Interviewer: The target is an archaeal 2,3-bisphosphoglycerate-dependent phosphoglycerate mutase.

Target sequence: MVDTIFLVRHAESEANKDRVYAGWSDSKLTALGMQQAESLKKRLGREGIGRVFSSDLERVRNTLGCLDLKCPVEFSSELRERNYGALEGTKWEDDPLRQKHHFDPLIRPPGGESAKDVQLRTWHFFQKKVFMAQEEKVLVVSHHTPLVTFICKFLGMPLNRWRAFRLGNAGLCILINEDGLWRVSLWNSMSALGLQNYGPLLENKK

Starting nanobody sequence: DVQLVESGGGLVQPGGSLRLSCAASESIFSGSNMAWYRQGPGEQRELVAVISSLGITAYADSVKGRFTISRDNAKNMVYLLMSNLRPEDTAVYYCNRLSAEPWGQGTQVTVSS

This is the structural model for those sequences.
């Protein structure tokens, strides 16, 4: 039975660098993103991860491909980023409702998902698959909104507080079960990426 | 005893093309994400292009659209096709595993009219 869950947000993509809504649209990794994934490979290489659950979006597949783990991988659309609908491909600065889309957990972009929609599907996947895994150590590779909305529900926090959790590209989190209790042992570790890359929390300057 | 050998550099006019090659030992190359770096006069070495062991590529903004990285796993070779070269591309070019040491001697590329 699983007793250790590693959580990773995909490495930096072109959409992240350009401050563009990606959602379910494809975005390639940047050169920095490839470096981030290499650092994660070194960090995770001795952990004995026995199974991977992954978003099926290309930026996550590519992050995982750079890790080159030698264990079974299950891809799922349930671990996808928030669908931003009609906003996909547009810059954050050009969205007149950016603050509402960023902070209101119930707003849906046209044709897209709310943060609550993402929380519900991500929570269901964890309950059905991740917490039921037979391997002792598993890795989940996903995106910002699934992971931060998941942790809110996991800790019993109100969903409108999901932005209180920072999670950078290639950020590492660890959940450990000790004596039947799941604990957050690490959240958003950037130490494998070097402290210089951890400056004024580049992703969170917005 | 040399594990990385870069070649294919030279003198070229602006707008020209060059193809760089990197021969690596199997111990360096097998299963590795490979990269090209460059270092101009008085500058720090900078990452130019990356290719994962599975063929996923990424480029620095300064070369995107002009340079193409590729690999031949059967021959343990990495290539950098450089097109539409500019004077600012003048540098020594190095090949290595991504974020690793040691370095080879590199190959000089000079873009001058």
């Amino acid at each position: 039975m699983v007793d250790t869950i590693f959580l990773v947000r995909h490495a930096e993509s072109e959409a992240n660098k350009d401050r563009v809504y990606a959602g379910w649209s494809d975005s390639k990794l940047t050169a920095l993103g490839m470096q981030q994934a290499e650092s994660l490979k070194k960090r995770l290489g001795r952990e004995g991860i026995g199974r991977v659950f992954s978003s099926d979006l290309e930026r996550v597949r590519n992050t995982l491909g750079c890790l080159d783990l030698k264990c079974p991988v299950e891809f799922s659309s349930e671990l996808r980023e928030r669908n931003y609908g009609a906003l996909e491909g547009t810059k954050w600065e050009d969205d007149p409702l950016r603050q509402k889309h960023h902070f209101d957990p119930l707003i849906r972009p046209p044709g897209g998902e709310s943060a609550k929609d993402v929380q519900l599907r991500t929570w269901h996947f964890f309950q059905k698959k991740v917490f039921m895994a037979q391997e002792e150590k598993v890795l989940v590779v996903s995106h910002h909104t699934p992971l931060v909305t998941f942790i809110c529900k996991f800790l019993g926090m109100p969903l409108n507080r999901w932005r209180a959790f920072r999670l950078g590209n290639a950020g590492l989190c660890i959940l450990i079960n000790e004596d039947g209790l799941w604990r957050v042992s690490l959240w958003n570790s950037m130490s494998a990426l070097g402290l210089q890359n951890y400056g004024p929390l580049l992703e969170n300057k917005k | 005893d040399v594990q990385l050998v870069e070649s294919g550099g030279g003198l070229v006019q602006p707008g020209g093309s060059l193809r760089l090659s990197c021969a690596a030992s199997e111990s360096i190359f097998s299963g590795s994400n490979m990269a090209w770096y460059r270092q101009g006069p008085g500058e720090q070495r900078e990452l130019v292009a990356v290719i994962s062991s599975l063929g996923i590529t990424a480029y620095a903004d300064s070369v995107k659209g002009r340079f193409t990285i590729s690999r031949d796993n059967a021959k343990n070779m990495v290539y950098l096709l450089m097109s539409n070269l500019r004077p600012e591309d003048t540098a020594v070019y190095y090949c290595n595993r991504l974020s690793a040491e040691p370095w080879g001697q590199g190959t000089q590329v000079t873009v001058s009219s």

Designer: Every structure and binding effect discussed here is a computed prediction, not a measurement.

Interviewer: The first mutant is G31A, in the nanobody's CDR1, numbering sequentially along each chain. The glycine's backbone hydrogen-bonds to target K41. What does a methyl group do?

Designer: The mutant is predicted to bind more weakly, with no reliable placement on the target. Glycine may allow a backbone shape that alanine disfavors. The starting sequence remains the working design.

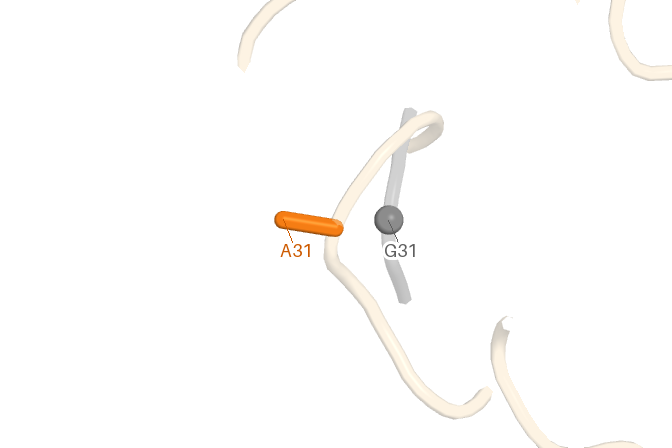
G31A, with the old side chain gray and the new one orange; target residues, blue in these close-ups, are too distant to appear here. The close-ups each come from a single predicted structure, whose polar contacts are dashed; the text goes by what most predictions agree on, which may be fewer bonds.

Interviewer: In CDR3, L98 rests against target M34, Q35 and E38. How about L98Y?

Designer: It is predicted to bind more weakly. There is no dependable pose to inspect, but a rigid aromatic ring may fit this helical surface less well than leucine.

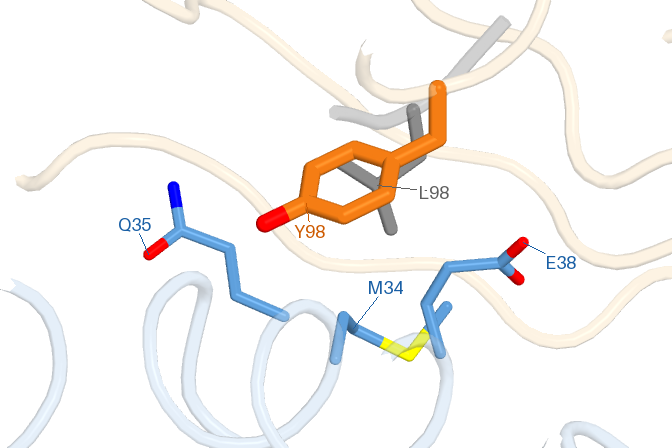
L98Y beside target M34, Q35 and E38.

Interviewer: V50T changes a CDR2 valine that lies against target M34.

Designer: Weaker binding is predicted, and the docking becomes uncertain. Threonine has nearly valine's shape, so the likely cost is putting a hydroxyl against a nonpolar methionine.

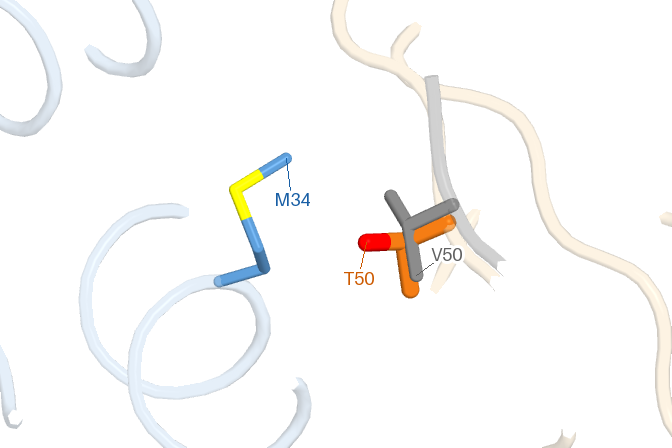
V50T with target M34.

Interviewer: What about L98G, removing the side chain that meets target M34, Q35 and E38?

Designer: That mutant is predicted to bind more weakly and has no convincing pose. Glycine presumably leaves the helix uncovered and loosens CDR3.

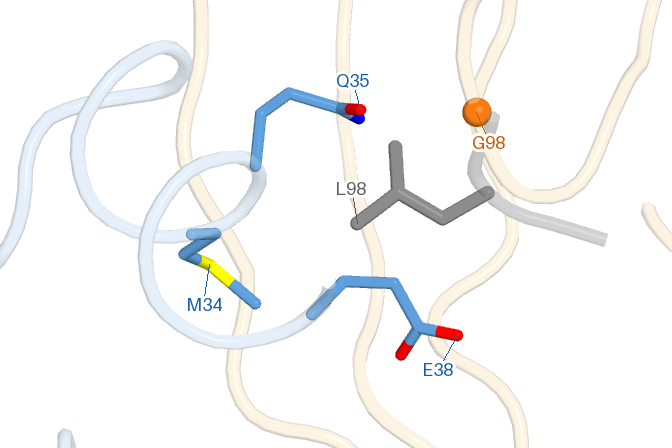
L98G near target M34, Q35 and E38.

Interviewer: N33 in CDR1 hydrogen-bonds to target E38. What happens with N33Y?

Designer: The prediction is weaker binding, without a trustworthy arrangement of the pair. Tyrosine can donate a hydrogen bond too, but its hydroxyl probably reaches too far to replace the amide.

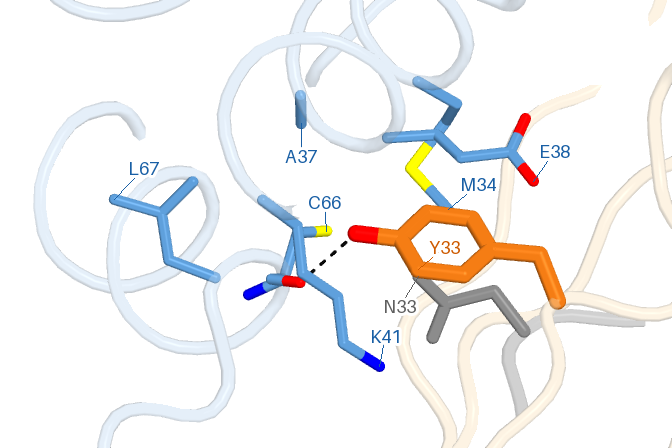
N33Y among target M34, A37, E38, K41, C66 and L67.

Interviewer: Y59F takes the hydroxyl off a CDR2 tyrosine that only grazes target A31.

Designer: Predicted binding is about the same. Phenylalanine brushes A31 just as lightly, suggesting the hydroxyl adds little. The working design keeps tyrosine.

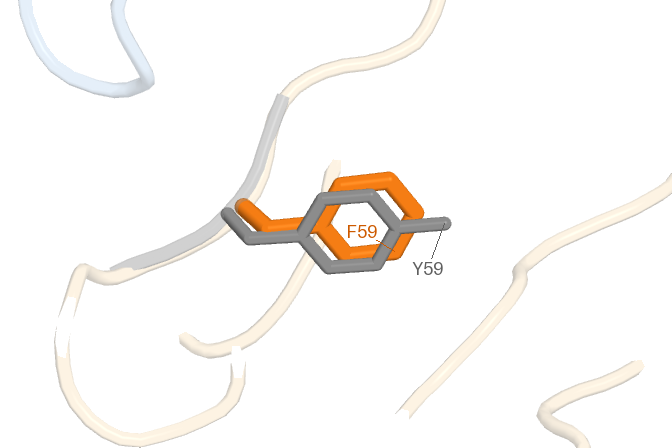
Y59F, with no target residue near enough to draw.

Interviewer: S52, also in CDR2, makes marginal contact with target M34 and C66. How does S52T fare?

Designer: It is predicted to bind more weakly, and its position on the target is unclear. The hydroxyl survives, so perhaps there is little room for the added methyl.

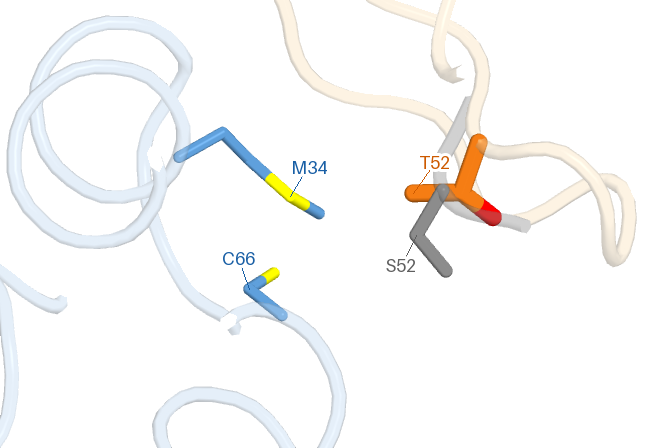
S52T next to target M34 and C66.

Interviewer: G31Y puts a ring on the glycine whose backbone bonds to target K41.

Designer: This one is predicted to bind more weakly, with no settled pose. Small alanine and large tyrosine both cost something, which points to a need for glycine's backbone freedom.

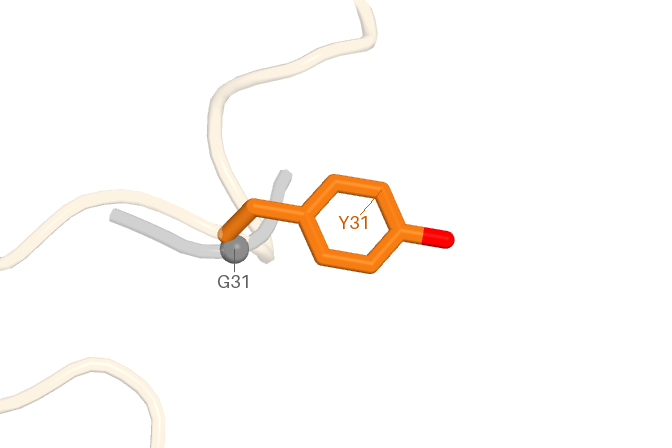
G31Y, with no target residue within drawing range.

Interviewer: And L98R, giving a positive charge to the residue that contacts target M34, Q35 and E38?

Designer: Binding is predicted to be weaker. Arginine could in principle pair with E38, but no credible complex emerges. Taken with tyrosine and glycine, this suggests the site prefers a medium-sized nonpolar side chain.

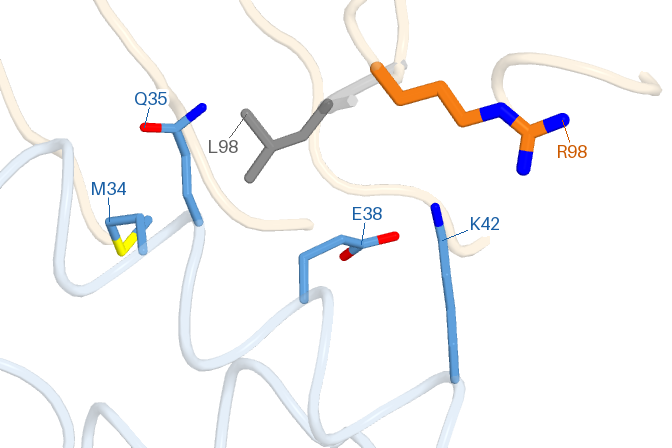
L98R laid onto the earlier design's pose, with target M34, Q35, E38 and K42.

Interviewer: N33S shortens the residue that hydrogen-bonds to target E38.

Designer: The mutant is predicted to bind more weakly and cannot be placed reliably. Serine may fall short where tyrosine overshoots, leaving asparagine with the appropriate reach.

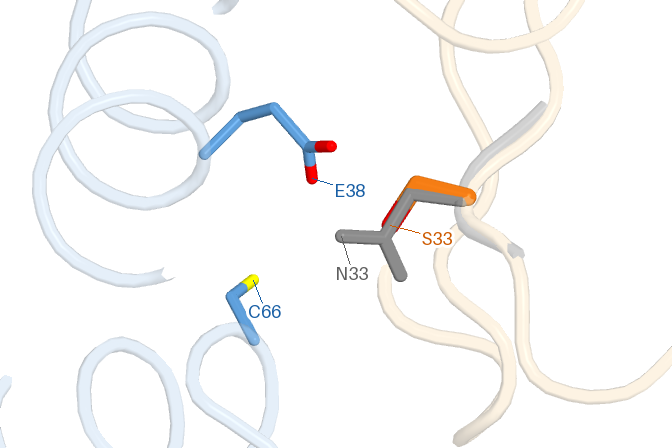
N33S superimposed on the earlier design's pose, with target E38 and C66.

Interviewer: S53 in CDR2 is just in touch with target D68. What does S53N do?

Designer: It leaves predicted binding essentially unchanged. The asparagine finds no lasting partner. Nanobody L54 loses its contact with target G65, while nanobody D61 no longer sits near the like-charged target E14. Those effects may offset each other, and serine stays.

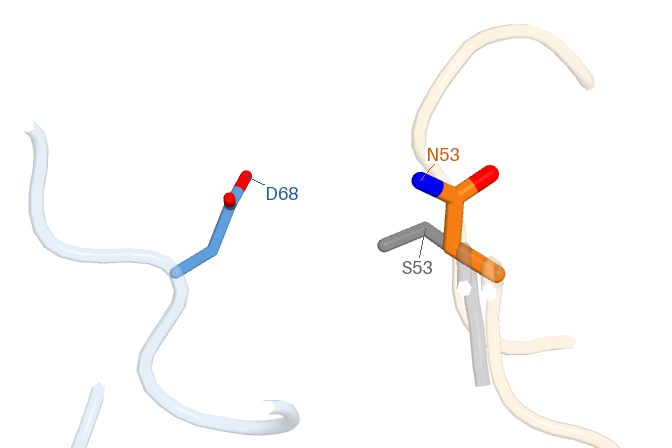
S53N with target D68.

Interviewer: V50I enlarges the valine lying against target M34.

Designer: It is predicted to bind about as tightly as the working design. Isoleucine keeps M34 and also reaches target A31, but nanobody L98 loses M34, so packing may simply be redistributed. Alongside threonine, this suggests that staying nonpolar matters more than exact size. Valine is retained.

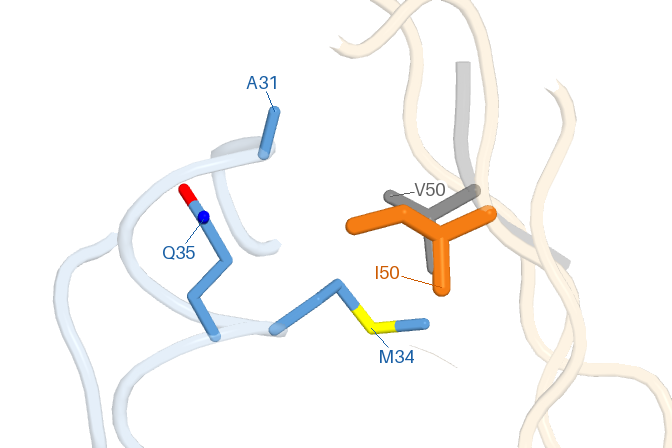
V50I alongside target A31, M34 and Q35.

Interviewer: S52R replaces the serine skimming target M34 and C66 with a long, charged side chain.

Designer: Weaker binding is predicted, with no well-defined pose. If threonine is already crowded there, arginine would be harder still to accommodate.

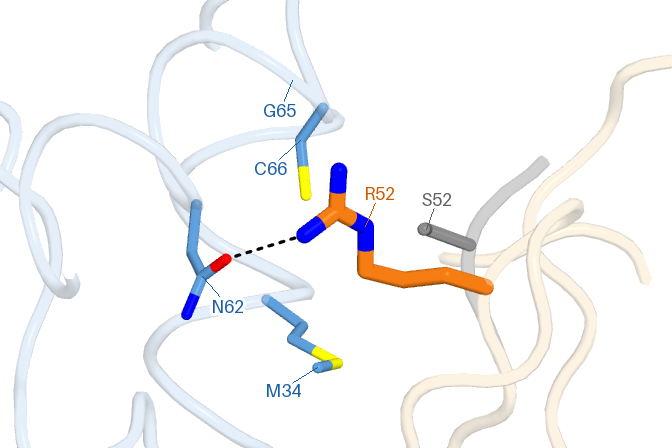
S52R amid target M34, N62, G65 and C66.

Interviewer: Then S52W, offering a broad ring in place of that light contact with target M34 and C66?

Designer: It too is predicted to bind more weakly, and the docking is unresolved. Branched, charged and aromatic replacements all lose, and all are larger than serine, so limited space is the simplest inference.

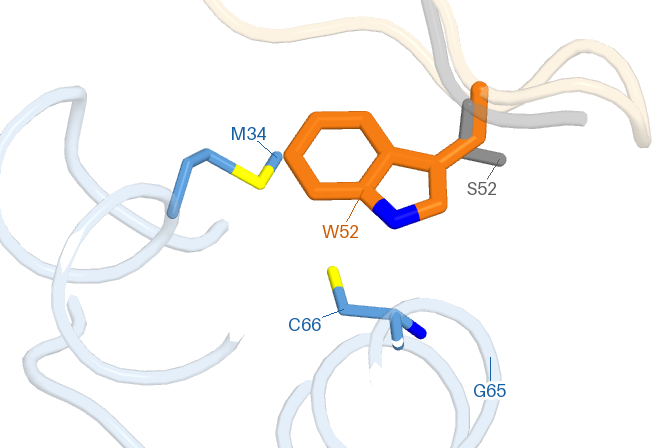
S52W by target M34, G65 and C66.

Interviewer: I56 in CDR2 sits against target M34 and N62. I56V trims off one carbon.

Designer: This mutant is predicted to bind far more tightly and becomes the working design. Valine keeps M34 and N62 and adds target G65 and C66. Nearby, nanobody S52 now hydrogen-bonds to the backbone of G65 and nestles against C66, and nanobody S53 hydrogen-bonds to target D68. The shorter side chain seems to let the whole loop settle closer.

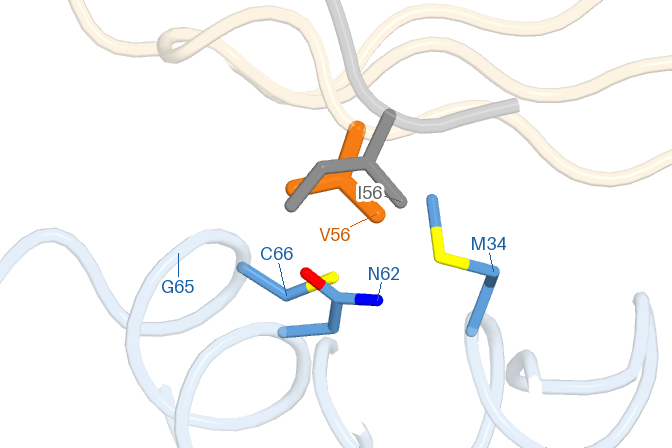
I56V with target M34, N62, G65 and C66.

Interviewer: On that background comes S99Q, in CDR3, where the serine only brushes target Q35 and K42.

Designer: It is predicted to bind more tightly, so the substitution joins I56V in the working design. Glutamine hydrogen-bonds to target S39 and the backbone of Q35, and lies along target E38. Its length probably carries an amide to polar groups that serine cannot reach, outweighing the loss of contact between nanobody L98 and target M34.

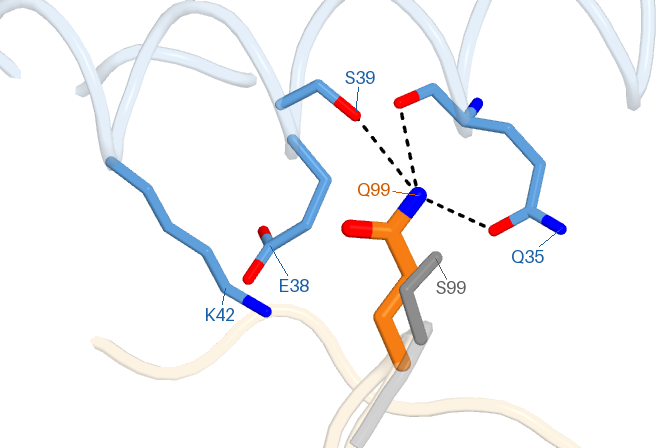
S99Q among target Q35, E38, S39 and K42.

Interviewer: T57 in CDR2 has faint contact with target L29 and M34. What about adding T57W?

Designer: Tighter binding is predicted, and the working design takes it on. Tryptophan leans on target K28, plausibly because a flat ring suits the hydrocarbon stretch of a lysine. Nanobody D61 also ceases to sit close to target E14, which may ease repulsion.

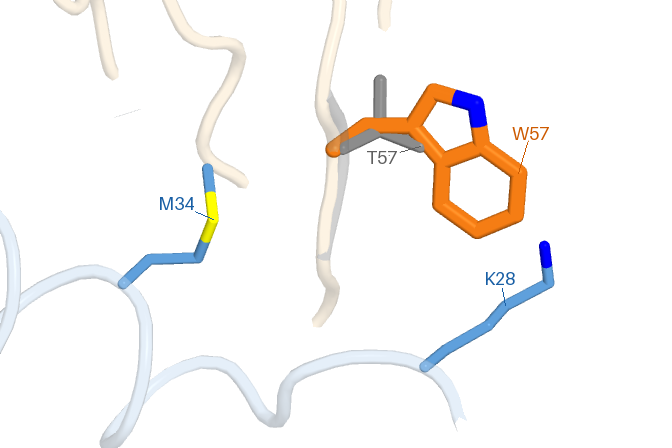
T57W with target K28 and M34.

Interviewer: Which design comes out best overall?

Designer: I56V/T57W/S99Q, which is predicted to bind far more tightly than the starting nanobody, though the modelled interface is only moderately certain.

Its sequence is: DVQLVESGGGLVQPGGSLRLSCAASESIFSGSNMAWYRQGPGEQRELVAVISSLGVWAYADSVKGRFTISRDNAKNMVYLLMSNLRPEDTAVYYCNRLQAEPWGQGTQVTVSS

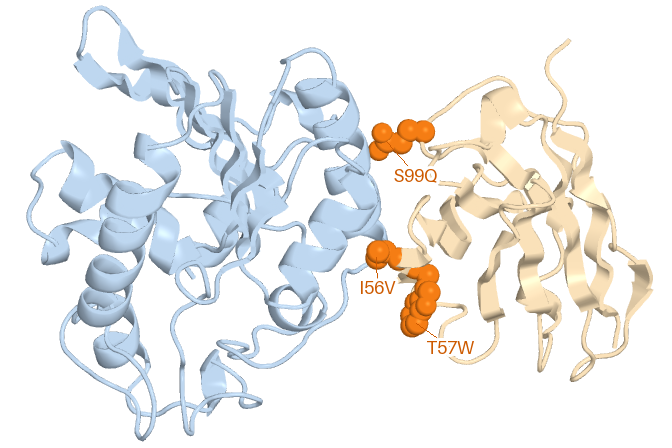
The final complex, with the target pale blue, the nanobody pale orange and the side chains that differ from the start as orange spheres.

Interviewer: So what does this target want from a binder?

Designer: The predictions favor compact nonpolar side chains around target M34: valine or isoleucine at nanobody position 50, and valine at 56, which also meets target N62, G65 and C66. Serines at 52 and 53 then hydrogen-bond to the target's G65 backbone and D68, and tryptophan at 57 covers target K28.

Along the helix holding target Q35 to K42, they favor leucine at nanobody position 98 for packing, asparagine at 33 and glutamine at 99 for hydrogen bonds, and glycine at 31 for its backbone bond to target K41. Framework residues D61 and K64 form salt bridges with target K17 and E14 respectively, though no mutant tests them.

The predictions argue against enlarging nanobody position 52, making 50 polar, or replacing G31, N33 or L98 with the alternatives tried. Added length or bulk is favored at 57 and 99, where it reaches more of the target, while the close-fitting site at 56 does better with less.